The target, a TMhelix containing protein from unclassified Caudoviricetes: MIKWIAELFRCKFYDDKEEGGSFTFYSGDYISDIYHIIKIEGEDVTYLKTWYGYQLGSPVTVSKRKFKLLVVGGEYHGRDYLYAWRK

The starting design, a 91-residue minibinder: SSEERAQALINDSQEKADALLAEAREAGEKGDMKGLEDVTETKFKALIAEQKKKVKASNLSPEEKQQTVLDILDIFEDLVDKLMAVVQAAQ

Co-folded model of the target and the binder:
Amino acid sequence: MIKWIAELFRCKFYDDKEEGGSFTFYSGDYISDIYHIIKIEGEDVTYLKTWYGYQLGSPVTVSKRKFKLLVVGGEYHGRDYLYAWRK
Amino acid sequence: SSEERAQALINDSQEKADALLAEAREAGEKGDMKGLEDVTETKFKALIAEQKKKVKASNLSPEEKQQTVLDILDIFEDLVDKLMAVVQAAQ
Repeated sequence: MIKWIAELFRCKFYDDKEEGGSFTFYSGDYISDIYHIIKIEGEDVTYLKTWYGYQLGSPVTVSKRKFKLLVVGGEYHGRDYLYAWRK
Repeated sequence: SSEERAQALINDSQEKADALLAEAREAGEKGDMKGLEDVTETKFKALIAEQKKKVKASNLSPEEKQQTVLDILDIFEDLVDKLMAVVQAAQ
């Protein structure tokens, strides 16, 4: 079960994570944060963080490794997923 | 100041990263692969979540919180390399 750390070390972005997909974090029954994948280009991921649909800052570009660390424990949703509070 | 509050969170994260690495090195020296797996897969993930929660609860602006998390993740990226070295040496 050391697969996760080895994947981080090799800077691999496993699974078919896609532009428009997102990672959701919960506080109890409530969604606390969503990290929206805006762009995946080479070793870079650009994301936008929202809280209940409100943008909490500007889009940020980070390495794939840093992004995997950022979203650890989050629930992944593909680009077609509809959040209940989305606009 | 907000810079001092952000730096305190960063320093706390460095201390905890160092402690986790020490635990991993001890497990590796003993050949305790189950303990090493626990550090690298369970405790590290929990530490990341814990420190993000601390930053979220802090008295910082949203922009400062985001930058503070990114600064903490620089520490954890370095930890990934160090933990992997321990794992490789133990195998």

The binder met the target with its second and third helices. They covered a hydrophobic patch formed by the target's I2, W4, I5, L8, F9, L69 and L70, and reached charged target residues around it, including R65, K66 and D33. No experiment stands behind any of this, as the structures and binding outcomes alike are predictions. Each round mutated the best design so far, the incumbent.

## Round 1: M84Q

M84, on binder helix 3, lay against the target's I5, A6 and F9. With M84Q, predicted binding stayed about level. The more polar glutamine retained only F9, at little apparent cost, and the starting design remained the incumbent.

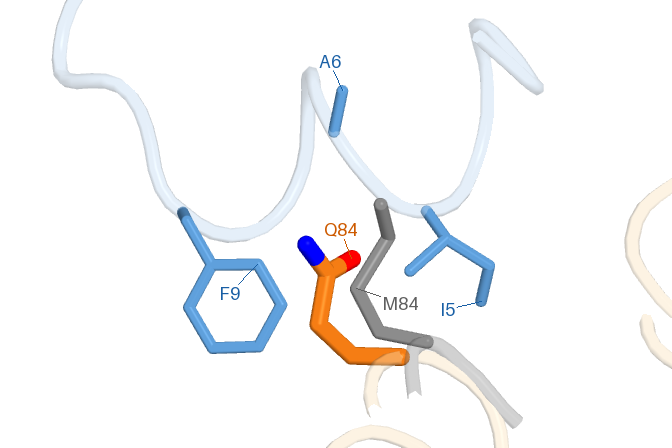
M84Q beside target I5, A6 and F9, with the old side chain in gray, the new one in orange and target residues in blue. Throughout, dashed lines are the polar contacts of just the one model drawn; the description keeps to bonds found in a majority of the models.

## Round 2: M84Y

The same methionine, resting on target I5, A6 and F9, next became tyrosine. The computed verdict on M84Y was an improvement over the incumbent, and it was carried forward. Tyrosine touched the same residues. Its ring may have covered them more snugly, but the contacts alone did not explain the gain.

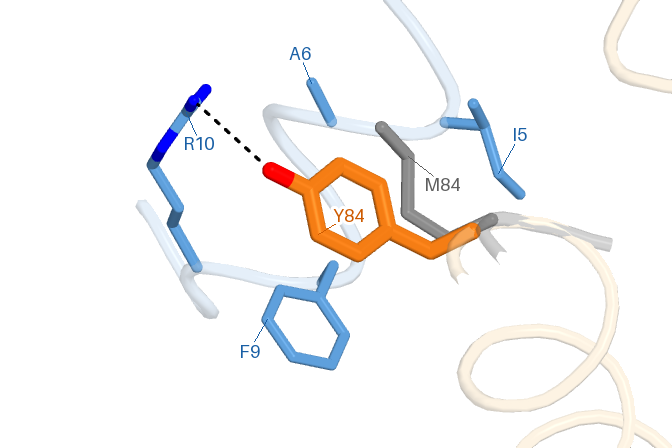
M84Y with target I5, A6, F9 and R10.

## Round 3: K56L and E77D

On binder helix 2, K56 hydrogen-bonded to target S32 and formed a salt bridge with D33. On helix 3, E77 hydrogen-bonded to target S63, paired with R65 and leaned on K66. Together, K56L and E77D were predicted to leave binding essentially unchanged, and neither was kept. The leucine only grazed target K49, while the aspartate held on to R65 and K66 and made a backbone hydrogen bond with R65. Both mutations could have been neutral, or their effects could have cancelled.

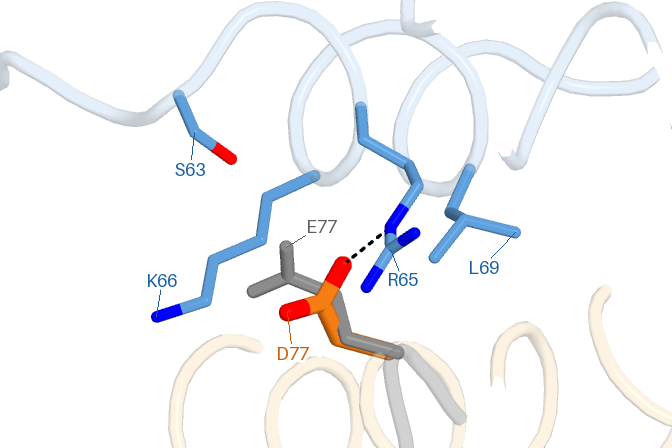
E77D with target S63, R65, K66 and L69.

## Round 4: E77V

E77V put a small hydrophobic residue where the glutamate had engaged target S63, R65 and K66. The modelled complex was about as tight as the incumbent's, so glutamate stayed. Valine gave up the hydrogen bond and salt bridge and settled against target K66 and L69. Nonpolar contact may have made up the difference.

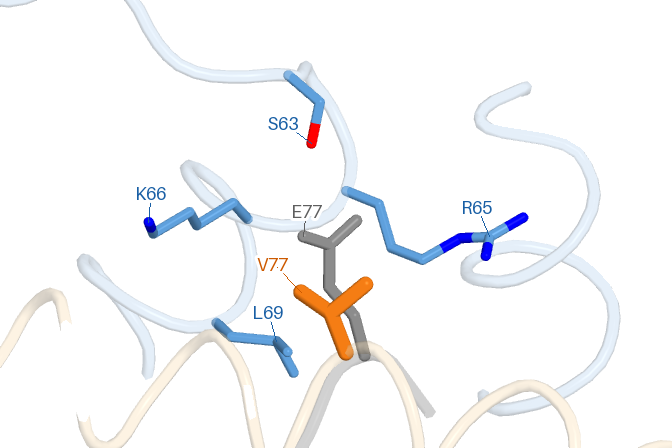
E77V beside target S63, R65, K66 and L69.

## Round 5: V69E

V69, on binder helix 3, only brushed target L70. With V69E in place, binding was expected to increase, and this variant became the incumbent. The glutamate hydrogen-bonded to target Y35, formed a salt bridge with K49 and lay against Y35 and L70. Nearby, binder K52 met target Y35, and binder Q66 engaged target V60 and the S58 backbone. The longer side chain probably delivered a carboxylate to polar partners that valine could neither reach nor satisfy.

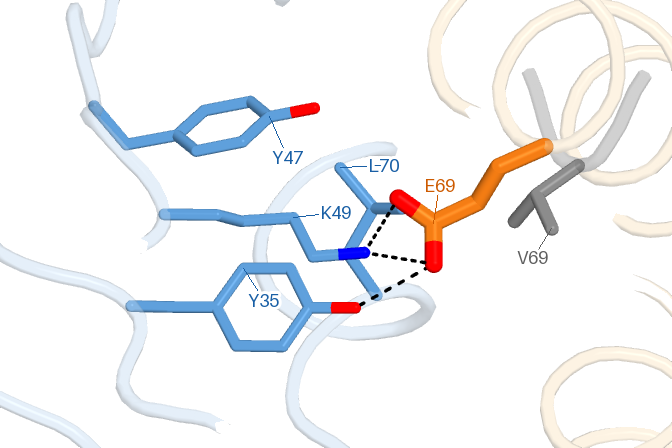
V69E among target Y35, Y47, K49 and L70.

## Round 6: Y84M

Binder Y84 now touched target A6 and F9 and hydrogen-bonded to R10. Given the reversion Y84M, predicted binding held roughly steady, and tyrosine was retained. Methionine lost R10 but contacted target I5, A6 and F9, while binder E41 gained hydrogen bonds to the target backbone. The advantage of tyrosine in round 2 thus seemed to depend on the rest of the interface.

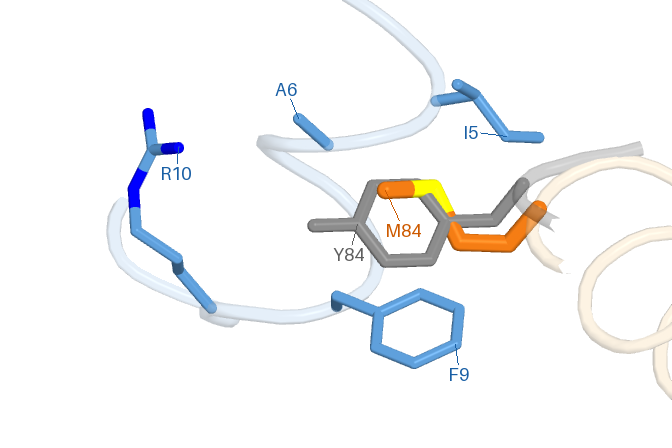
Y84M beside target I5, A6, F9 and R10.

## Round 7: T40W

T40, on binder helix 2, rested on target I5. The prediction for T40W came back about the same as for the incumbent, so threonine stayed. The indole reached target W4 as well as I5, but binder L36 and E37 lost target I2, and binder F44 lost I5. The extra bulk seemed to win contact at its neighbours' expense.

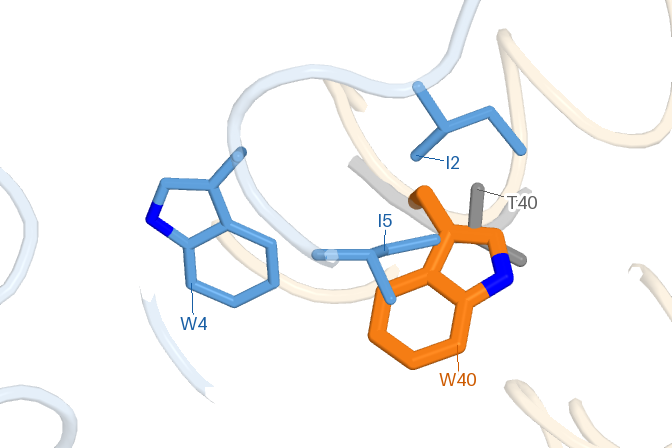
T40W with target I2, W4 and I5.

## Round 8: E69M

E69M replaced the binder glutamate that bonded to target Y35 and K49 and lay against L70. The mutation was predicted to weaken binding and was discarded. Methionine made only glancing contact with target L70, while binder K52 came off target Y35 and binder L70 came off target K66. Since methionine is about as long as glutamate, the carboxylate was probably what had been missed.

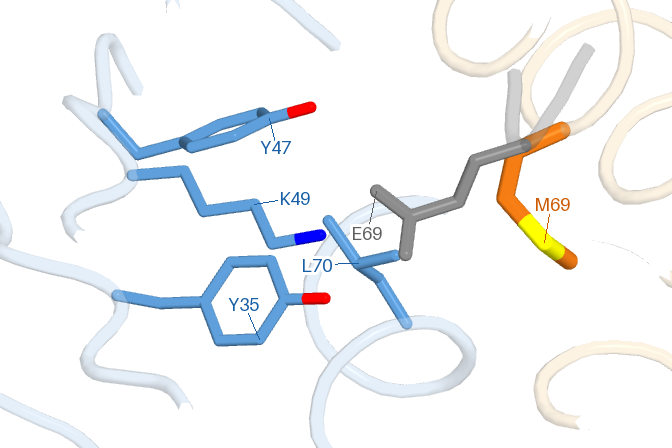
E69M among target Y35, Y47, K49 and L70.

## Round 9: E77Q

Binder E77 now formed a salt bridge with target R65 and touched K66 and L69. The complex bearing E77Q was predicted to be much like the incumbent's, and the mutation was left behind. Glutamine kept the packing and exchanged the salt bridge for a hydrogen bond to target S63. As with valine, the charge here looked dispensable.

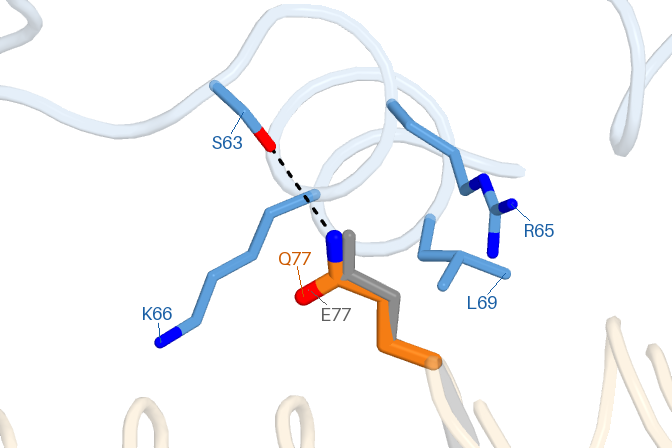
E77Q with target S63, R65, K66 and L69.

## Round 10: P62S and E69D

On binder helix 3, P62 skimmed target G57, while E69 engaged target Y35, K49 and L70. Once P62S and E69D were introduced, binding was expected to decrease, so the incumbent stood. Serine lightly touched target L56 and G57. Aspartate preserved the K49 salt bridge but lost Y35 and L70, and the same neighbouring contacts disappeared as with E69M. A side chain too short to reach Y35 would fit the earlier results, although P62S could have contributed.

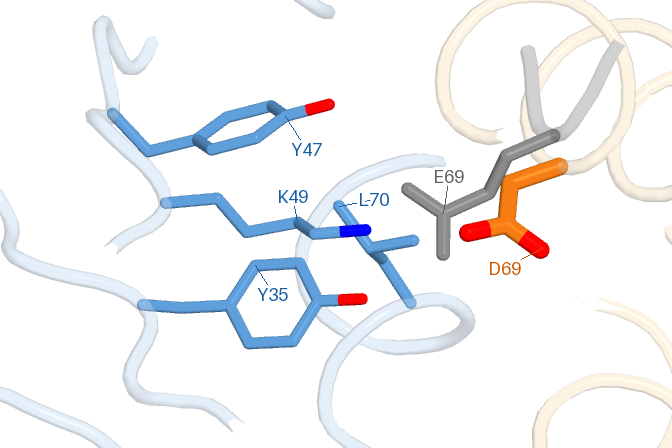
E69D among target Y35, Y47, K49 and L70.

## Round 11: K45E

K45, on binder helix 2, lay against target W4 and V72. With the charge reversed by K45E, computed binding stayed about level, and lysine was retained. Glutamate kept both contacts and added a hydrogen bond to W4. Neither partner is charged, which may be why the sign mattered little.

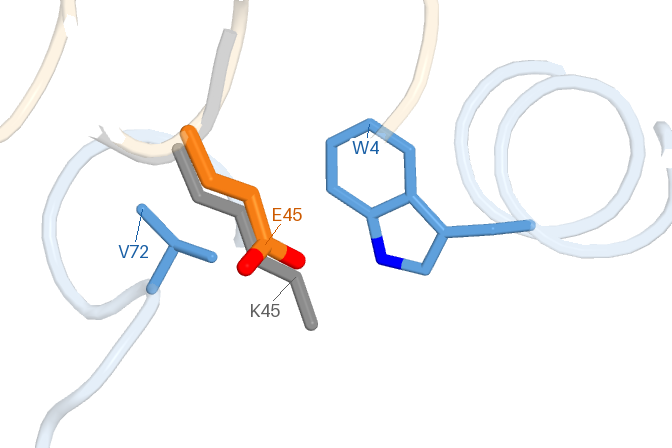
K45E beside target W4 and V72.

## Round 12: T40I

T40I swapped the binder threonine on target I5 for a larger, nonpolar branched residue. Predicted binding came out much the same as the incumbent's, and the mutation was not adopted. Isoleucine touched target I2 as well as I5. As with tryptophan, more hydrophobic surface here seemed to offer no net return.

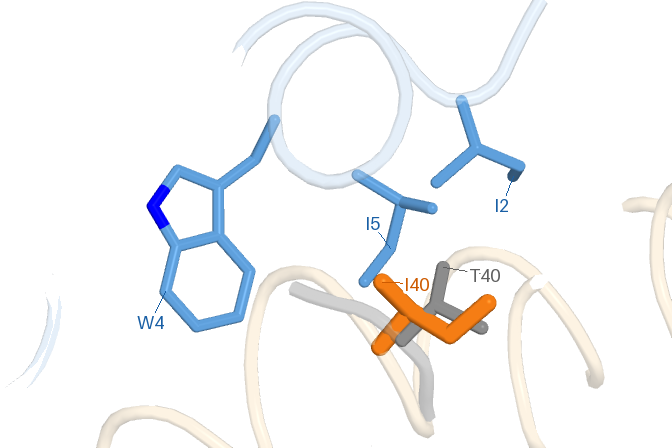
T40I with target I2, W4 and I5.

## Round 13: K52N and E77D

K52, on binder helix 2, leaned on target Y35 and hydrogen-bonded to the target's L70 backbone. Binder E77 paired with target R65 and touched K66 and L69. Together, K52N and E77D were predicted to strengthen binding, and both entered the incumbent.

Asparagine only brushed target F25, Y35, L70 and V72. Aspartate lost L69 but kept the salt bridge and K66 contact, adding a backbone hydrogen bond with R65. Farther off, binder E41 picked up target I2 and hydrogen bonds to the K3 and W4 backbone. The shorter side chains may have let the helices seat differently. Neither mutation was tried alone, so the credit belongs to the pair.

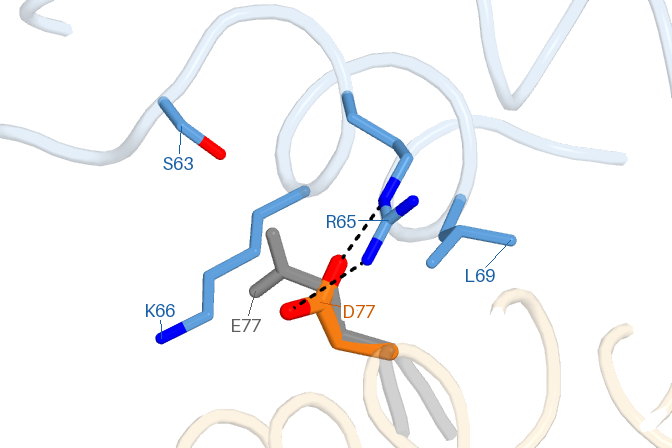
E77D beside target S63, R65, K66 and L69.

## Round 14: D74E

D74, on binder helix 3, formed a salt bridge with target K66. The modelled complex with D74E was neither appreciably tighter nor looser, so aspartate stayed. Glutamate made the same bridge, presumably because the flexible lysine could accommodate either length.

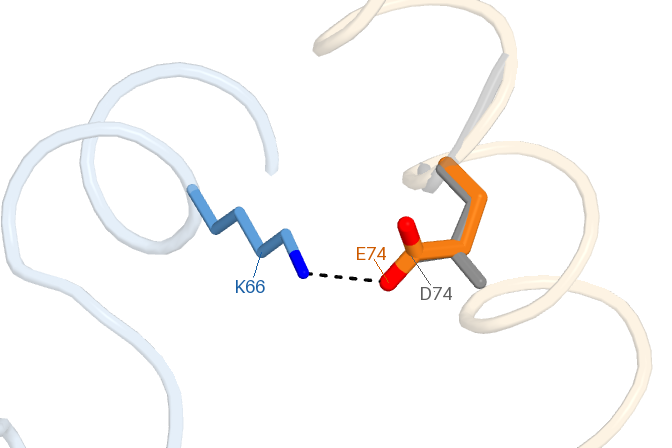
D74E with target K66.

## Round 15: E41K and V80L

E41, on binder helix 2, touched target I2 and W4 and hydrogen-bonded to the K3 and W4 backbone. V80, on helix 3, sat among target I5, L8, R65 and L69. With E41K and V80L, binding was expected to stay about level, and the pair was set aside. Lysine retained only the packing against W4, while leucine traded target L69 for F9. Either the backbone bonds were worth little or the leucine offset their loss.

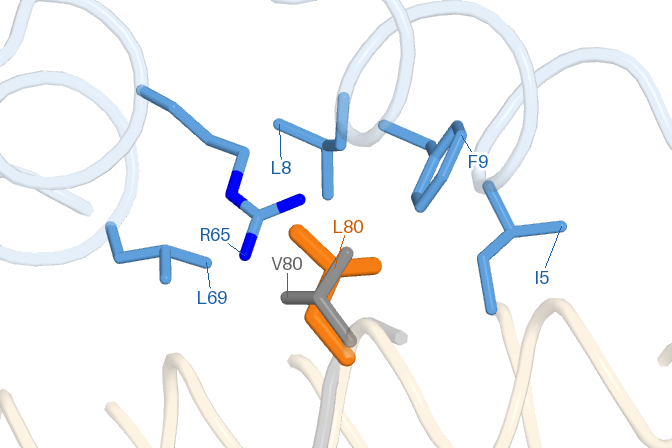
V80L among target I5, L8, F9, R65 and L69.

## Round 16: V87L

V87, near the end of binder helix 3, contacted target I2. Given V87L, predicted binding hardly moved, and valine was kept. Leucine also touched I2, but binder L36 lost that contact and binder Y84 lost target I5. The larger residue appeared merely to redistribute the packing.

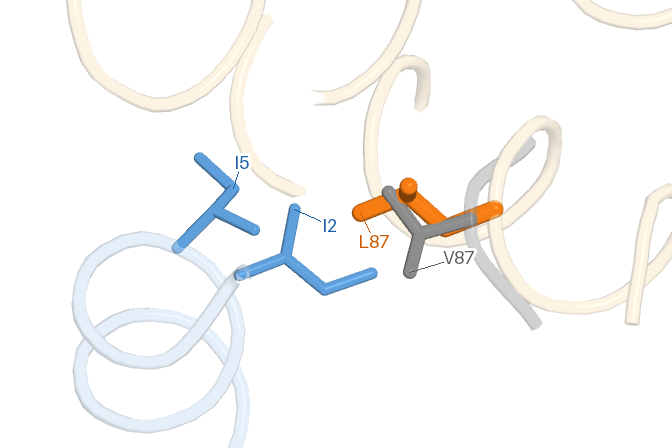
V87L beside target I2 and I5.

## Round 17: K56W

Binder K56 now lay against target F25 and D33, formed a salt bridge with D33 and hydrogen-bonded to Y35, with the like charge of target K49 close by. The prediction for K56W was weaker binding than the incumbent's, so lysine stayed. Tryptophan exchanged those contacts for packing against target K49 and L56, and binder E69 lost its packing on K49. Leucine had also given up D33 in round 3 without a net penalty, though alongside E77D and before E69 was present. The indole may therefore have hurt partly by crowding the E69 site.

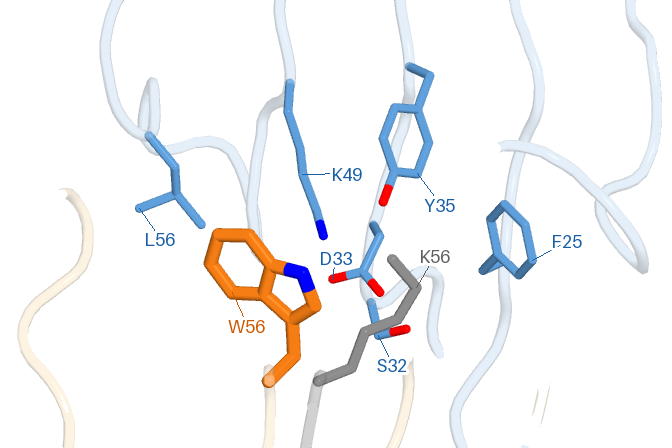
K56W with target F25, S32, D33, Y35, K49 and L56.

## The final design and what the target favors

The best design, from round 13: SSEERAQALINDSQEKADALLAEAREAGEKGDMKGLEDVTETKFKALIAEQNKKVKASNLSPEEKQQTELDILDIFDDLVDKLYAVVQAAQ

It carried K52N, V69E, E77D and M84Y, and was predicted to bind far better than the starting design, with a confidently modelled interface.

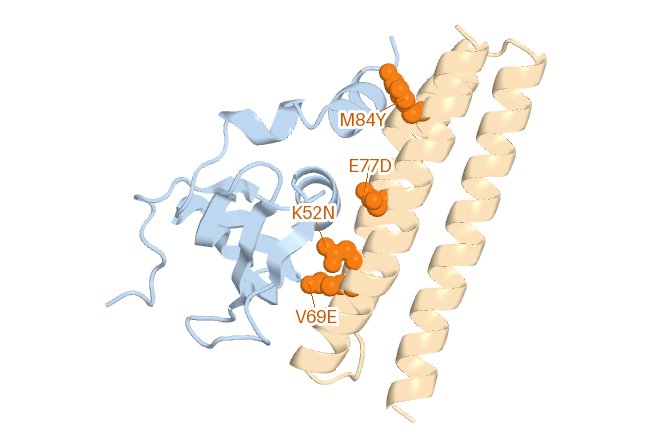
The whole final complex, with the target in pale blue, the binder in pale orange and side chains that differ from the start as orange spheres.

The predictions favored a hydrophobic core with well-placed polar groups around it. Binder F44, I48, L73, V80, L83, Y84 and V87 covered the target's N-terminal patch and the helical face bearing L69 and L70, although several of these positions were never varied. At binder position 84, tyrosine was preferred to methionine in one background and equivalent in another.

The clearest predicted preference was for glutamate at binder position 69, apparently for having both the reach and the carboxylate to engage target Y35 and K49 together. Lysine at 56 complemented it by contacting target D33 and Y35. Binder acids at 74, 77 and 81 faced target K66 and R65, though 74 accepted either acid and 77 tolerated uncharged residues. Asparagine at 52 and aspartate at 77 were favored as a pair.

The predictions offered no reward for extra bulk at binder positions 40 and 87, or for reversing the charge at 45. They argued against tryptophan at 56, against valine or methionine at 69 and, less certainly, against shortening that glutamate to aspartate.